# Side-chain swaps in a minibinder against the ferric uptake regulator

The target was a bacterial ferric uptake regulator of the Fur family.

Target sequence: MHRHPMDTRTRLASLLERLRDNGHRLTPQRVAIVRALIEHDGHPTVEQLHQSILPDFPTTSLATVYKTIALLKEDGEVLELGFGELGSRYDGRHPEPHPHLICTRCGAIADYSLQELDELVARMAAATGFAVASHRFDMFGLCPTCRVAAHPANADPQPDTPADTPPLRR

Starting binder sequence: GLQAVLQLLYNNFQNKVNFAQNSFKDKMEAAAGSSGGERQRIERQFQDRMKEILAEYQRGKADIVQLFKEEAQQ

Predicted structure:
């Protein structure tokens, strides 16, 4: 079954309630980190999350951000994505396992929803008897922009218009 | 706990190392037939980046350990 993500306000409120119900204290710093994770327009790094909260919480350490992310991961509220120059990236909006296409040049990530993958995972779980806890399906290549901009020494000066693709998030 | 947080830091470190290694391989391949100076510059960039990545990892590890130490004391 494919689930559409809730809007960010509903997602944020629901997530904070689950953290409290699971016994985690909601310090001002933790709330700020969670908000930054959910409101980010792409797939932030720990460093990006840390930088986004420093104006309001200048004494918060990078270690505190890591600790908060670890709690969220333990609760299944964030996906860790391991790609690109900037290091690990996190998806707090769509924490359910889903396909990602990753540009190896610029780090752009396209989220993709594929109902057939969920069915495949369910079939494999049934066939093996596994209680499947998670899965990953990542594809690596060049995004439309980088594919067109990839201009070997013999390329003409006018690249073609990129092909239509799903929206990209950074 | 402490180990889960250290694992995230390590994953971040590994991802940066993997990218740096792949970037080096791609740049060296693109520099095939280039002068020795260009190839040497690419190698120096890789070594500098690796030093940076390792230093970040060691600082992060120390900071995480210190955070858990401080929280255990109060």

Every structure and binding outcome described here came from computation, not from experiment.

## L9N + N12W

Given L9N + N12W, the first candidate was expected to fall far short of the starting design, the initial baseline. In the binder's first helix, L9 had packed on target Y66, while N12 hydrogen-bonded to target Y66 and S88. No reliable pose emerged. Asparagine offers less hydrophobic surface than leucine, and tryptophan is bulky for a polar site, so either swap could have been responsible.

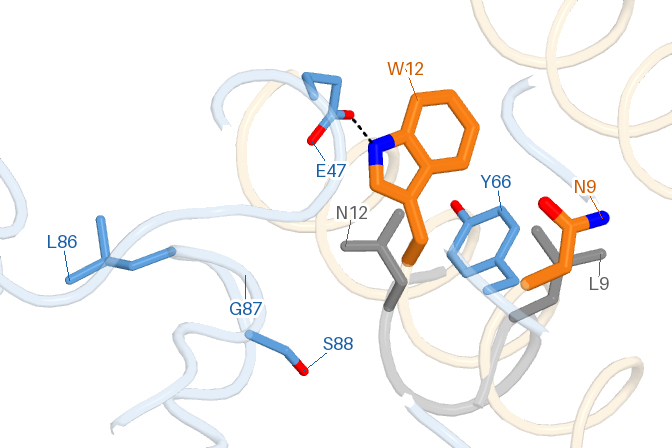
N12W and L9N near target E47, Y66 and S88, with old side chains gray, new ones orange and target residues blue. Only one of the repeated predictions is pictured each time, with dashes for its possible hydrogen bonds; the description keeps to bonds found in a majority of the models.

## K16P + F68W

Introducing K16P + F68W gave far looser predicted binding. Binder K16 had formed a salt bridge with target E47 and lain against L86 and G87, while binder F68, in the second helix, packed on target K67. The candidate could not be placed with confidence. Proline removes the charge and tends to break helices, making it the likelier cause, though it was not tested alone.

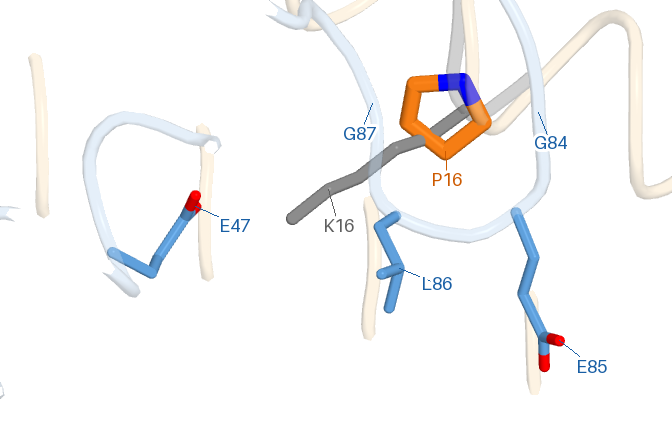
K16P near target E47, L86 and G87, with the variant laid onto the earlier pose.

## F19Y + E71W

Against the baseline, F19Y + E71W was predicted to make a better binder, and both swaps were carried forward. Binder Y19 rested on target loop residues G84 and E85, as phenylalanine had. Binder W71 traded a salt bridge with target K67 for packing against it, and binder N12 gained a hydrogen bond to target E47. The improvement could not be assigned to either swap.

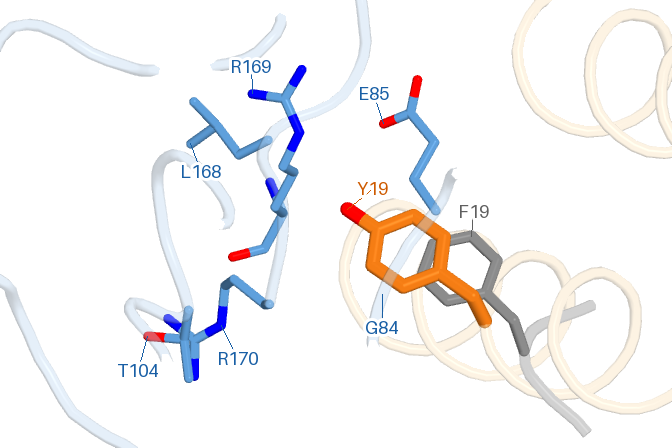
F19Y beside target G84, E85 and T104.

## N15S + K27R

With N15S + K27R, the candidate was expected to bind far less well than the baseline. Binder N15 had packed on target G82 and G87 and hydrogen-bonded to S88. The pose changed, and S15 held no steady contact. Since binder position 27 made none with either residue, a plausible reading was that serine was too short to secure the target loop.

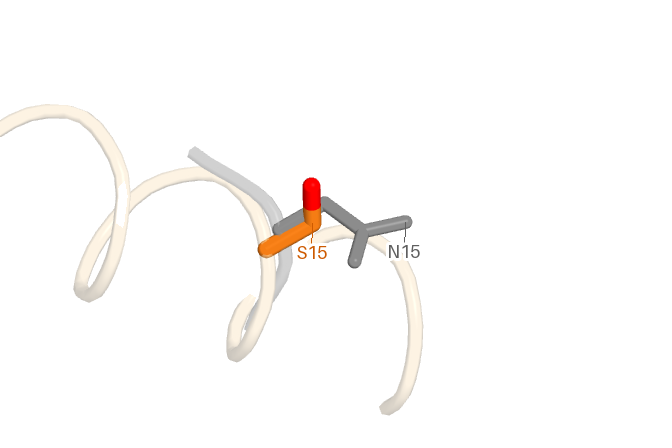
N15S, with the old binder laid onto the new pose and no target residue close enough to draw.

## L8N + D26F

Introducing L8N + D26F loosened predicted binding greatly. Binder L8 had sat against target Y66, I69 and A70, a hydrophobic patch poorly suited to an amide. The binder adopted another pose, in which N8 had no lasting contact. Binder position 26 lay off the interface before and after, although an indirect effect remained possible.

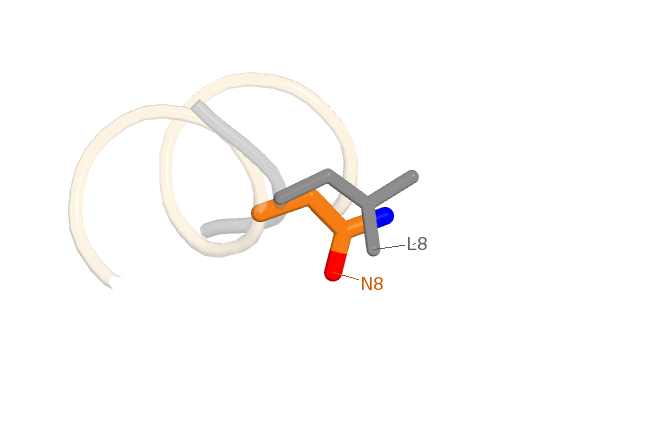
L8N, with the old binder laid onto the new pose and no target residue within drawing range.

## D63E + L67M

D63E + L67M was predicted to improve on the baseline, and the candidate replaced it. In the second helix, binder D63 had only grazed target A63, whereas the longer E63 also brushed S61 and L62. Binder M67 kept leucine's packing on target A63 and K67. Longer, more flexible side chains may have fitted this surface better, but their contributions were not separated.

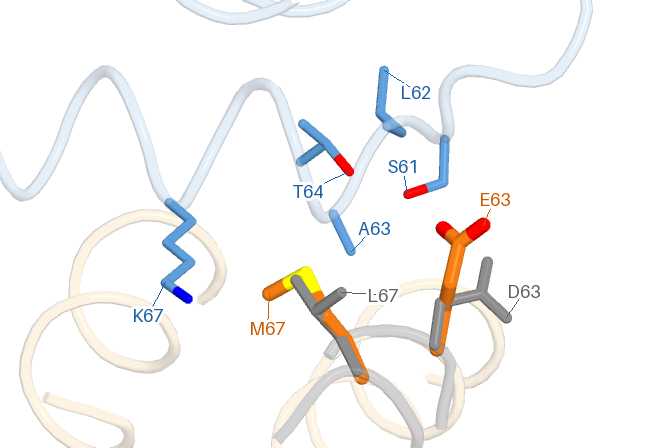
L67M and D63E near target S61, L62, A63 and K67.

## Y19F + D26K

Given Y19F + D26K, the candidate was expected to fall far below the baseline. Binder Y19 had packed on target G84 and E85, D26 had no steady contact, and the variant yielded no dependable pose. Phenylalanine had made the same contacts in the starting design, so suspicion fell on the charge reversal at 26, though the contacts did not explain it.

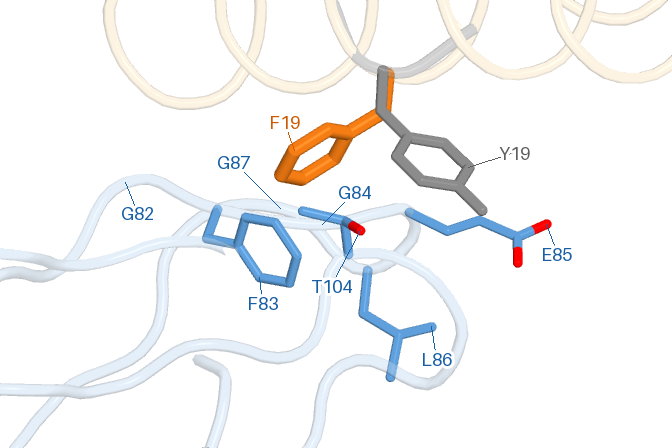
Y19F near target G84 and E85, with the variant laid onto the earlier pose.

## M67S + E70D + W71D

Introducing M67S + E70D + W71D weakened predicted binding. Binder S67 gave up packing on target A63 and K67 for a hydrogen bond to that lysine. Binder D71 formed a salt bridge with the same lysine, which W71 by then scarcely reached, and position 70 stayed out of contact. The new polar contacts looked reasonable, leaving the cause of the decline unclear.

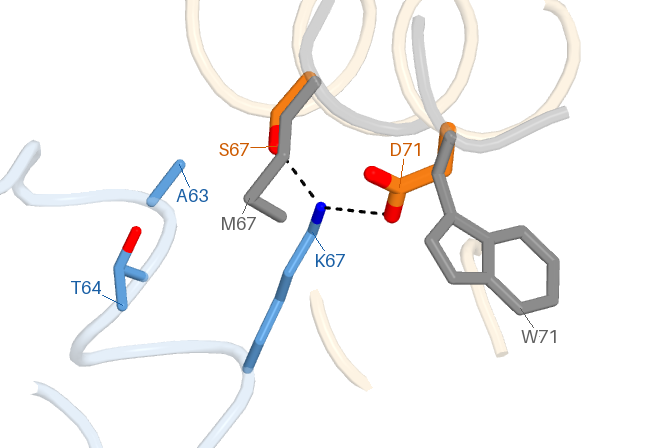
M67S and W71D near target A63, T64 and K67.

## Y19F + E43R + W71D

Against the baseline, Y19F + E43R + W71D was predicted to yield a better binder, and all three swaps were retained. Binder F19 preserved the packing on target G84 and E85, while position 43 made no steady contact with either residue. Binder D71 replaced tryptophan's marginal contact with a salt bridge to target K67. That pairing was a plausible benefit, but it had also appeared in the preceding, weaker candidate and could not take sole credit.

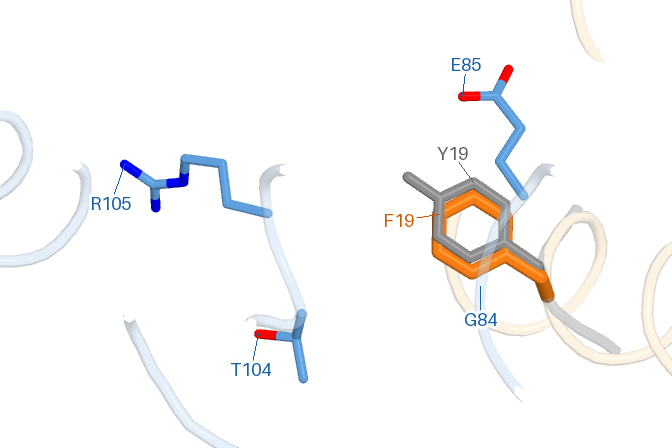
Y19F beside target G84, E85 and T104.

## E63A + M67S

With E63A + M67S, the candidate was expected to roughly equal the baseline, which stayed in place. Binder E63 had by now settled against target A63, which the shorter alanine only skimmed. Binder S67 again exchanged packing for a hydrogen bond to target K67. This edge seemed tolerant of small residues, suggesting that M67S alone did not account for the earlier decline.

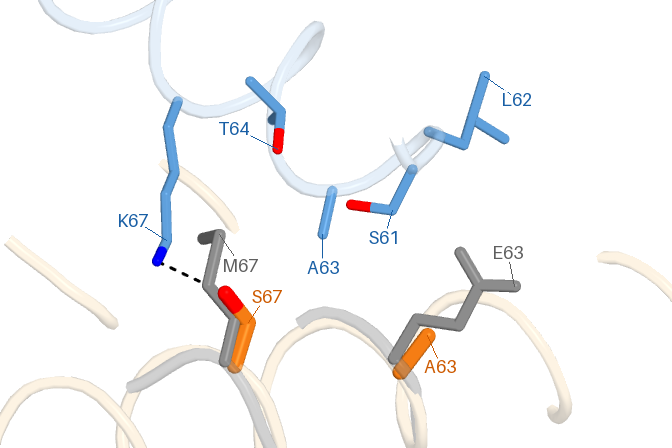
M67S and E63A near target L62, A63 and K67.

## N15R + E63R + D71S

Introducing N15R + E63R + D71S gave much looser predicted binding and no trustworthy pose. The swaps altered binder N15's fit against target G82, G87 and S88, E63's packing on target A63, and D71's salt bridge to target K67. Arginine may have been too large at 15, where serine had seemed too small, but the other swaps could have contributed.

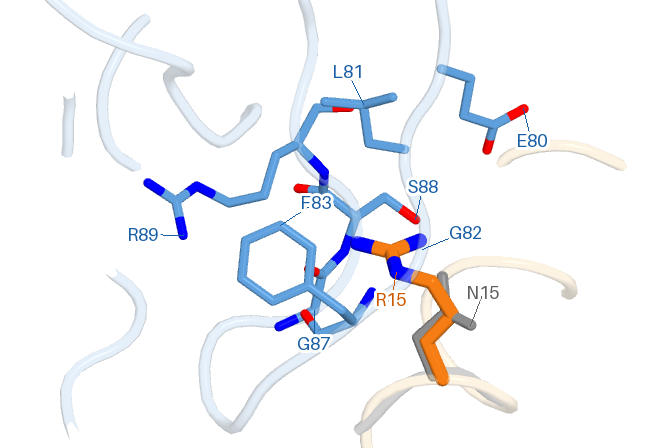
N15R near target G82, G87 and S88, with the variant laid onto the earlier pose.

## L8I + F19I

L8I + F19I was predicted to leave a far poorer binder than the baseline, without a credible pose. Binder L8 had covered target Y66, I69 and A70, and F19 had lain on G84 and E85. Isoleucine is also hydrophobic, but it branches close to the backbone and lacks a flat ring, so shape probably mattered at one or both sites.

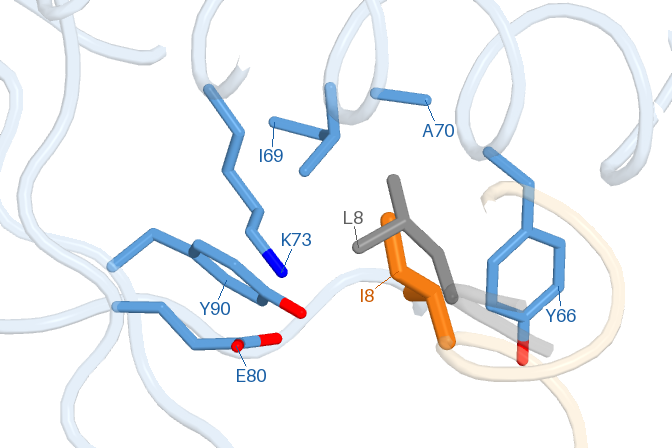
L8I near target Y66, I69 and A70.

## V5T + F19L

Given V5T + F19L, the candidate was expected to trail the baseline by a wide margin. Its placement was uncertain. Threonine put a hydroxyl where binder V5 had packed on target Y66 and K67, and leucine removed the binder's ring from G84 and E85. Glycine leaves its backbone exposed, which may explain why the successful docking seen with phenylalanine and tyrosine was lost, although V5T offered another explanation.

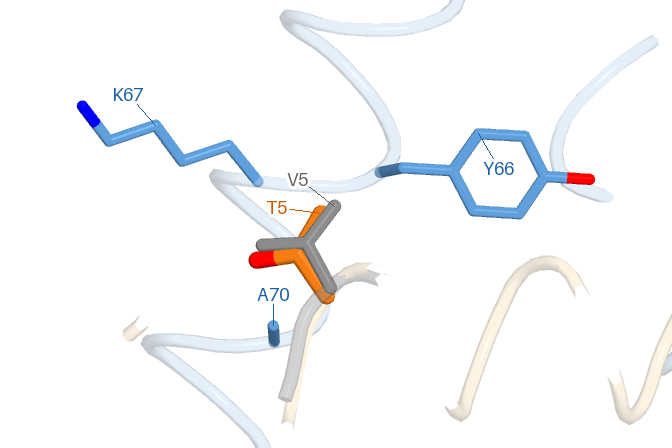
V5T near target Y66, K67 and A70.

## V5L + N12M + N15V

Introducing V5L + N12M + N15V sharply reduced predicted binding and left no convincing pose. Binder N12 had hydrogen-bonded to target E47, Y66 and S88, and N15 to S88. Methionine and valine cannot reproduce those side-chain bonds, the likely cost. Leucine also added bulk where binder V5 had met target Y66 and K67.

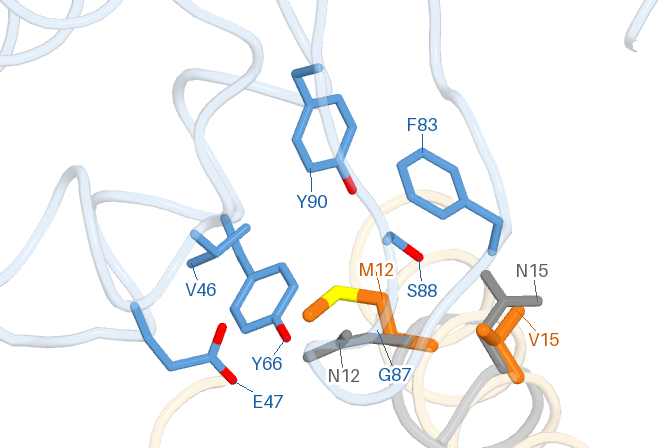
N12M and N15V near target E47, Y66, G87 and S88, with the variant laid onto the earlier pose.

## N12E + E63D

Against the baseline, N12E + E63D was predicted to make a poorer binder. Binder E12 kept a hydrogen bond to target Y66 but lost those to E47 and S88, while binder D63 only grazed target A63. Binder K16's salt bridge to target E47 also disappeared, as did binder E56's unfavorable closeness to that residue. A carboxylate at 12 probably repelled E47 and disturbed the surrounding network.

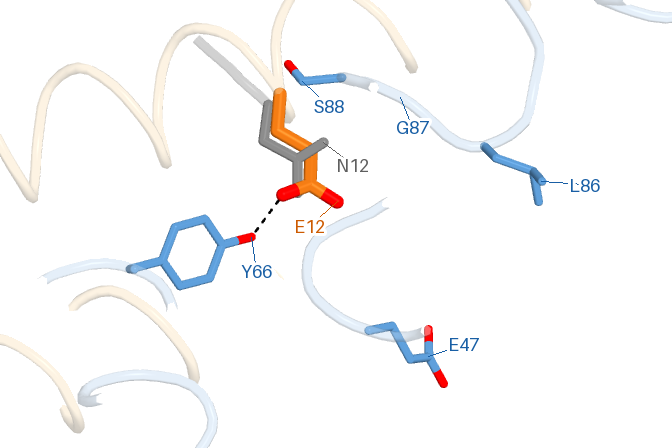
N12E near target E47, Y66 and S88.

## L8M + N12W

With L8M + N12W, the candidate was expected to bind far more weakly than the baseline, and no pose was well supported. Methionine might have retained binder L8's packing on target Y66, I69 and A70. Tryptophan could hardly have reproduced N12's bonds to target E47, Y66 and S88. Both N12W candidates lost their pose, which implicated that swap without isolating it.

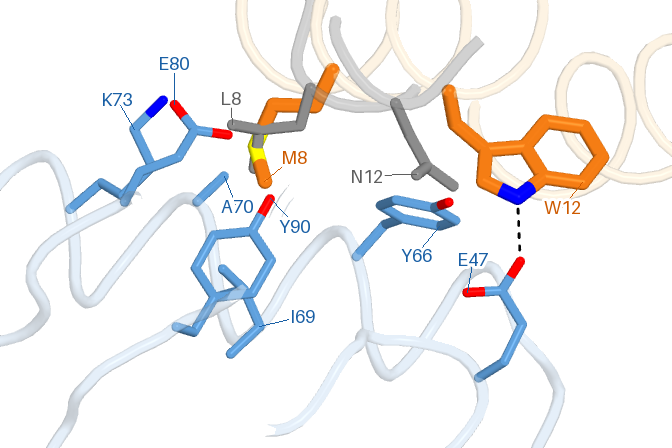
L8M and N12W near target E47, Y66, I69 and A70.

## L8T + K16R + R49N

Introducing L8T + K16R + R49N loosened predicted binding. Binder T8 still packed on target Y66 and gained a hydrogen bond to K73, but lost I69 and A70. Binder R16 stayed against target L86 and G87 without bridging to E47, and N49 lost arginine's hydrogen bond to the target E85 backbone. Binder N12 also lost its bond to E47 and its packing on S88. The new bond evidently did not offset these losses.

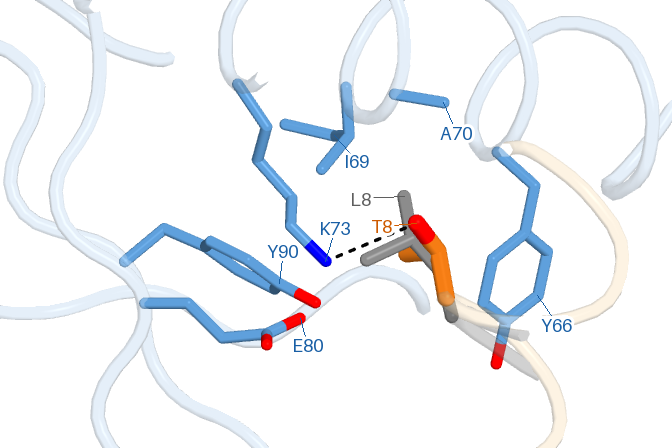
L8T near target Y66, I69, A70 and K73.

## S34A + A55Q + K69R

S34A + A55Q + K69R was predicted to leave binding about unchanged, and the baseline was kept. Binder position 34 lay in a loop, and 55 and 69 in the second helix. None made steady contact with the target before or after, consistent with the neutral result.

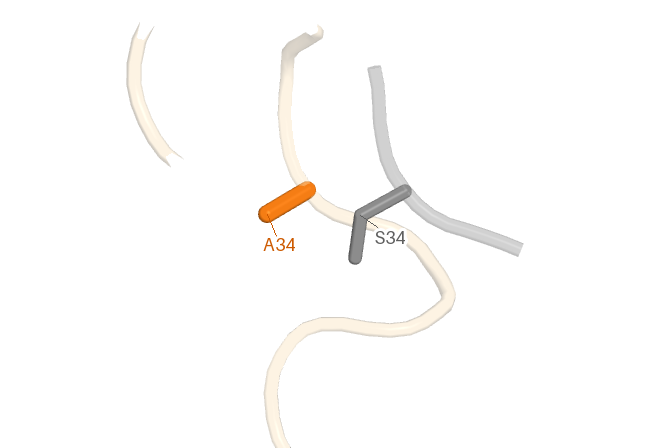
S34A, with no target residue close enough to draw.

## The final design and the target's preferences

The best design came from Y19F + E43R + W71D. It differed from the start by E43R + D63E + L67M + E71D, had a confidently modelled interface, and was predicted to bind far better.

Final binder sequence: GLQAVLQLLYNNFQNKVNFAQNSFKDKMEAAAGSSGGERQRIRRQFQDRMKEILAEYQRGKAEIVQMFKEDAQQ

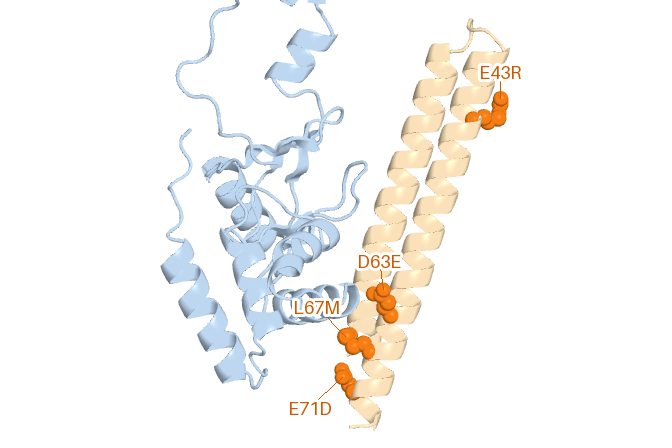
The final complex, with the target pale blue, the binder pale orange and side chains that differ from the start as orange spheres.

The predictions favored preserving the binder's first helix as the core of the interface. Hydrophobic V5, L8 and L9 gathered around target Y66, with L8 extending to I69 and A70. Compact amides suited the polar sites: binder N11 bonded to target E80, N12 to E47, Y66 and S88, and N15 to S88. Lysine at 16 paired with target E47, and either phenylalanine or tyrosine at 19 covered G84 and E85.

On the second helix, the favored design kept R49 at the target E85 backbone and hydrophobic I64, M67 and F68 along target A63, Y66 and K67. Positions 63 and 67 tolerated smaller residues. An acid at 71 complemented target K67, although tryptophan also featured in an improved candidate.

The predictions argued against bulky, hydrophobic or acidic residues at 12, replacing asparagine at 15, proline at 16, polar residues in the hydrophobic patch, and aliphatic residues at 19. Both swaps of D26 also accompanied large predicted losses, despite its lack of target contact. Because swaps always came in groups, these preferences remained inferences from combinations.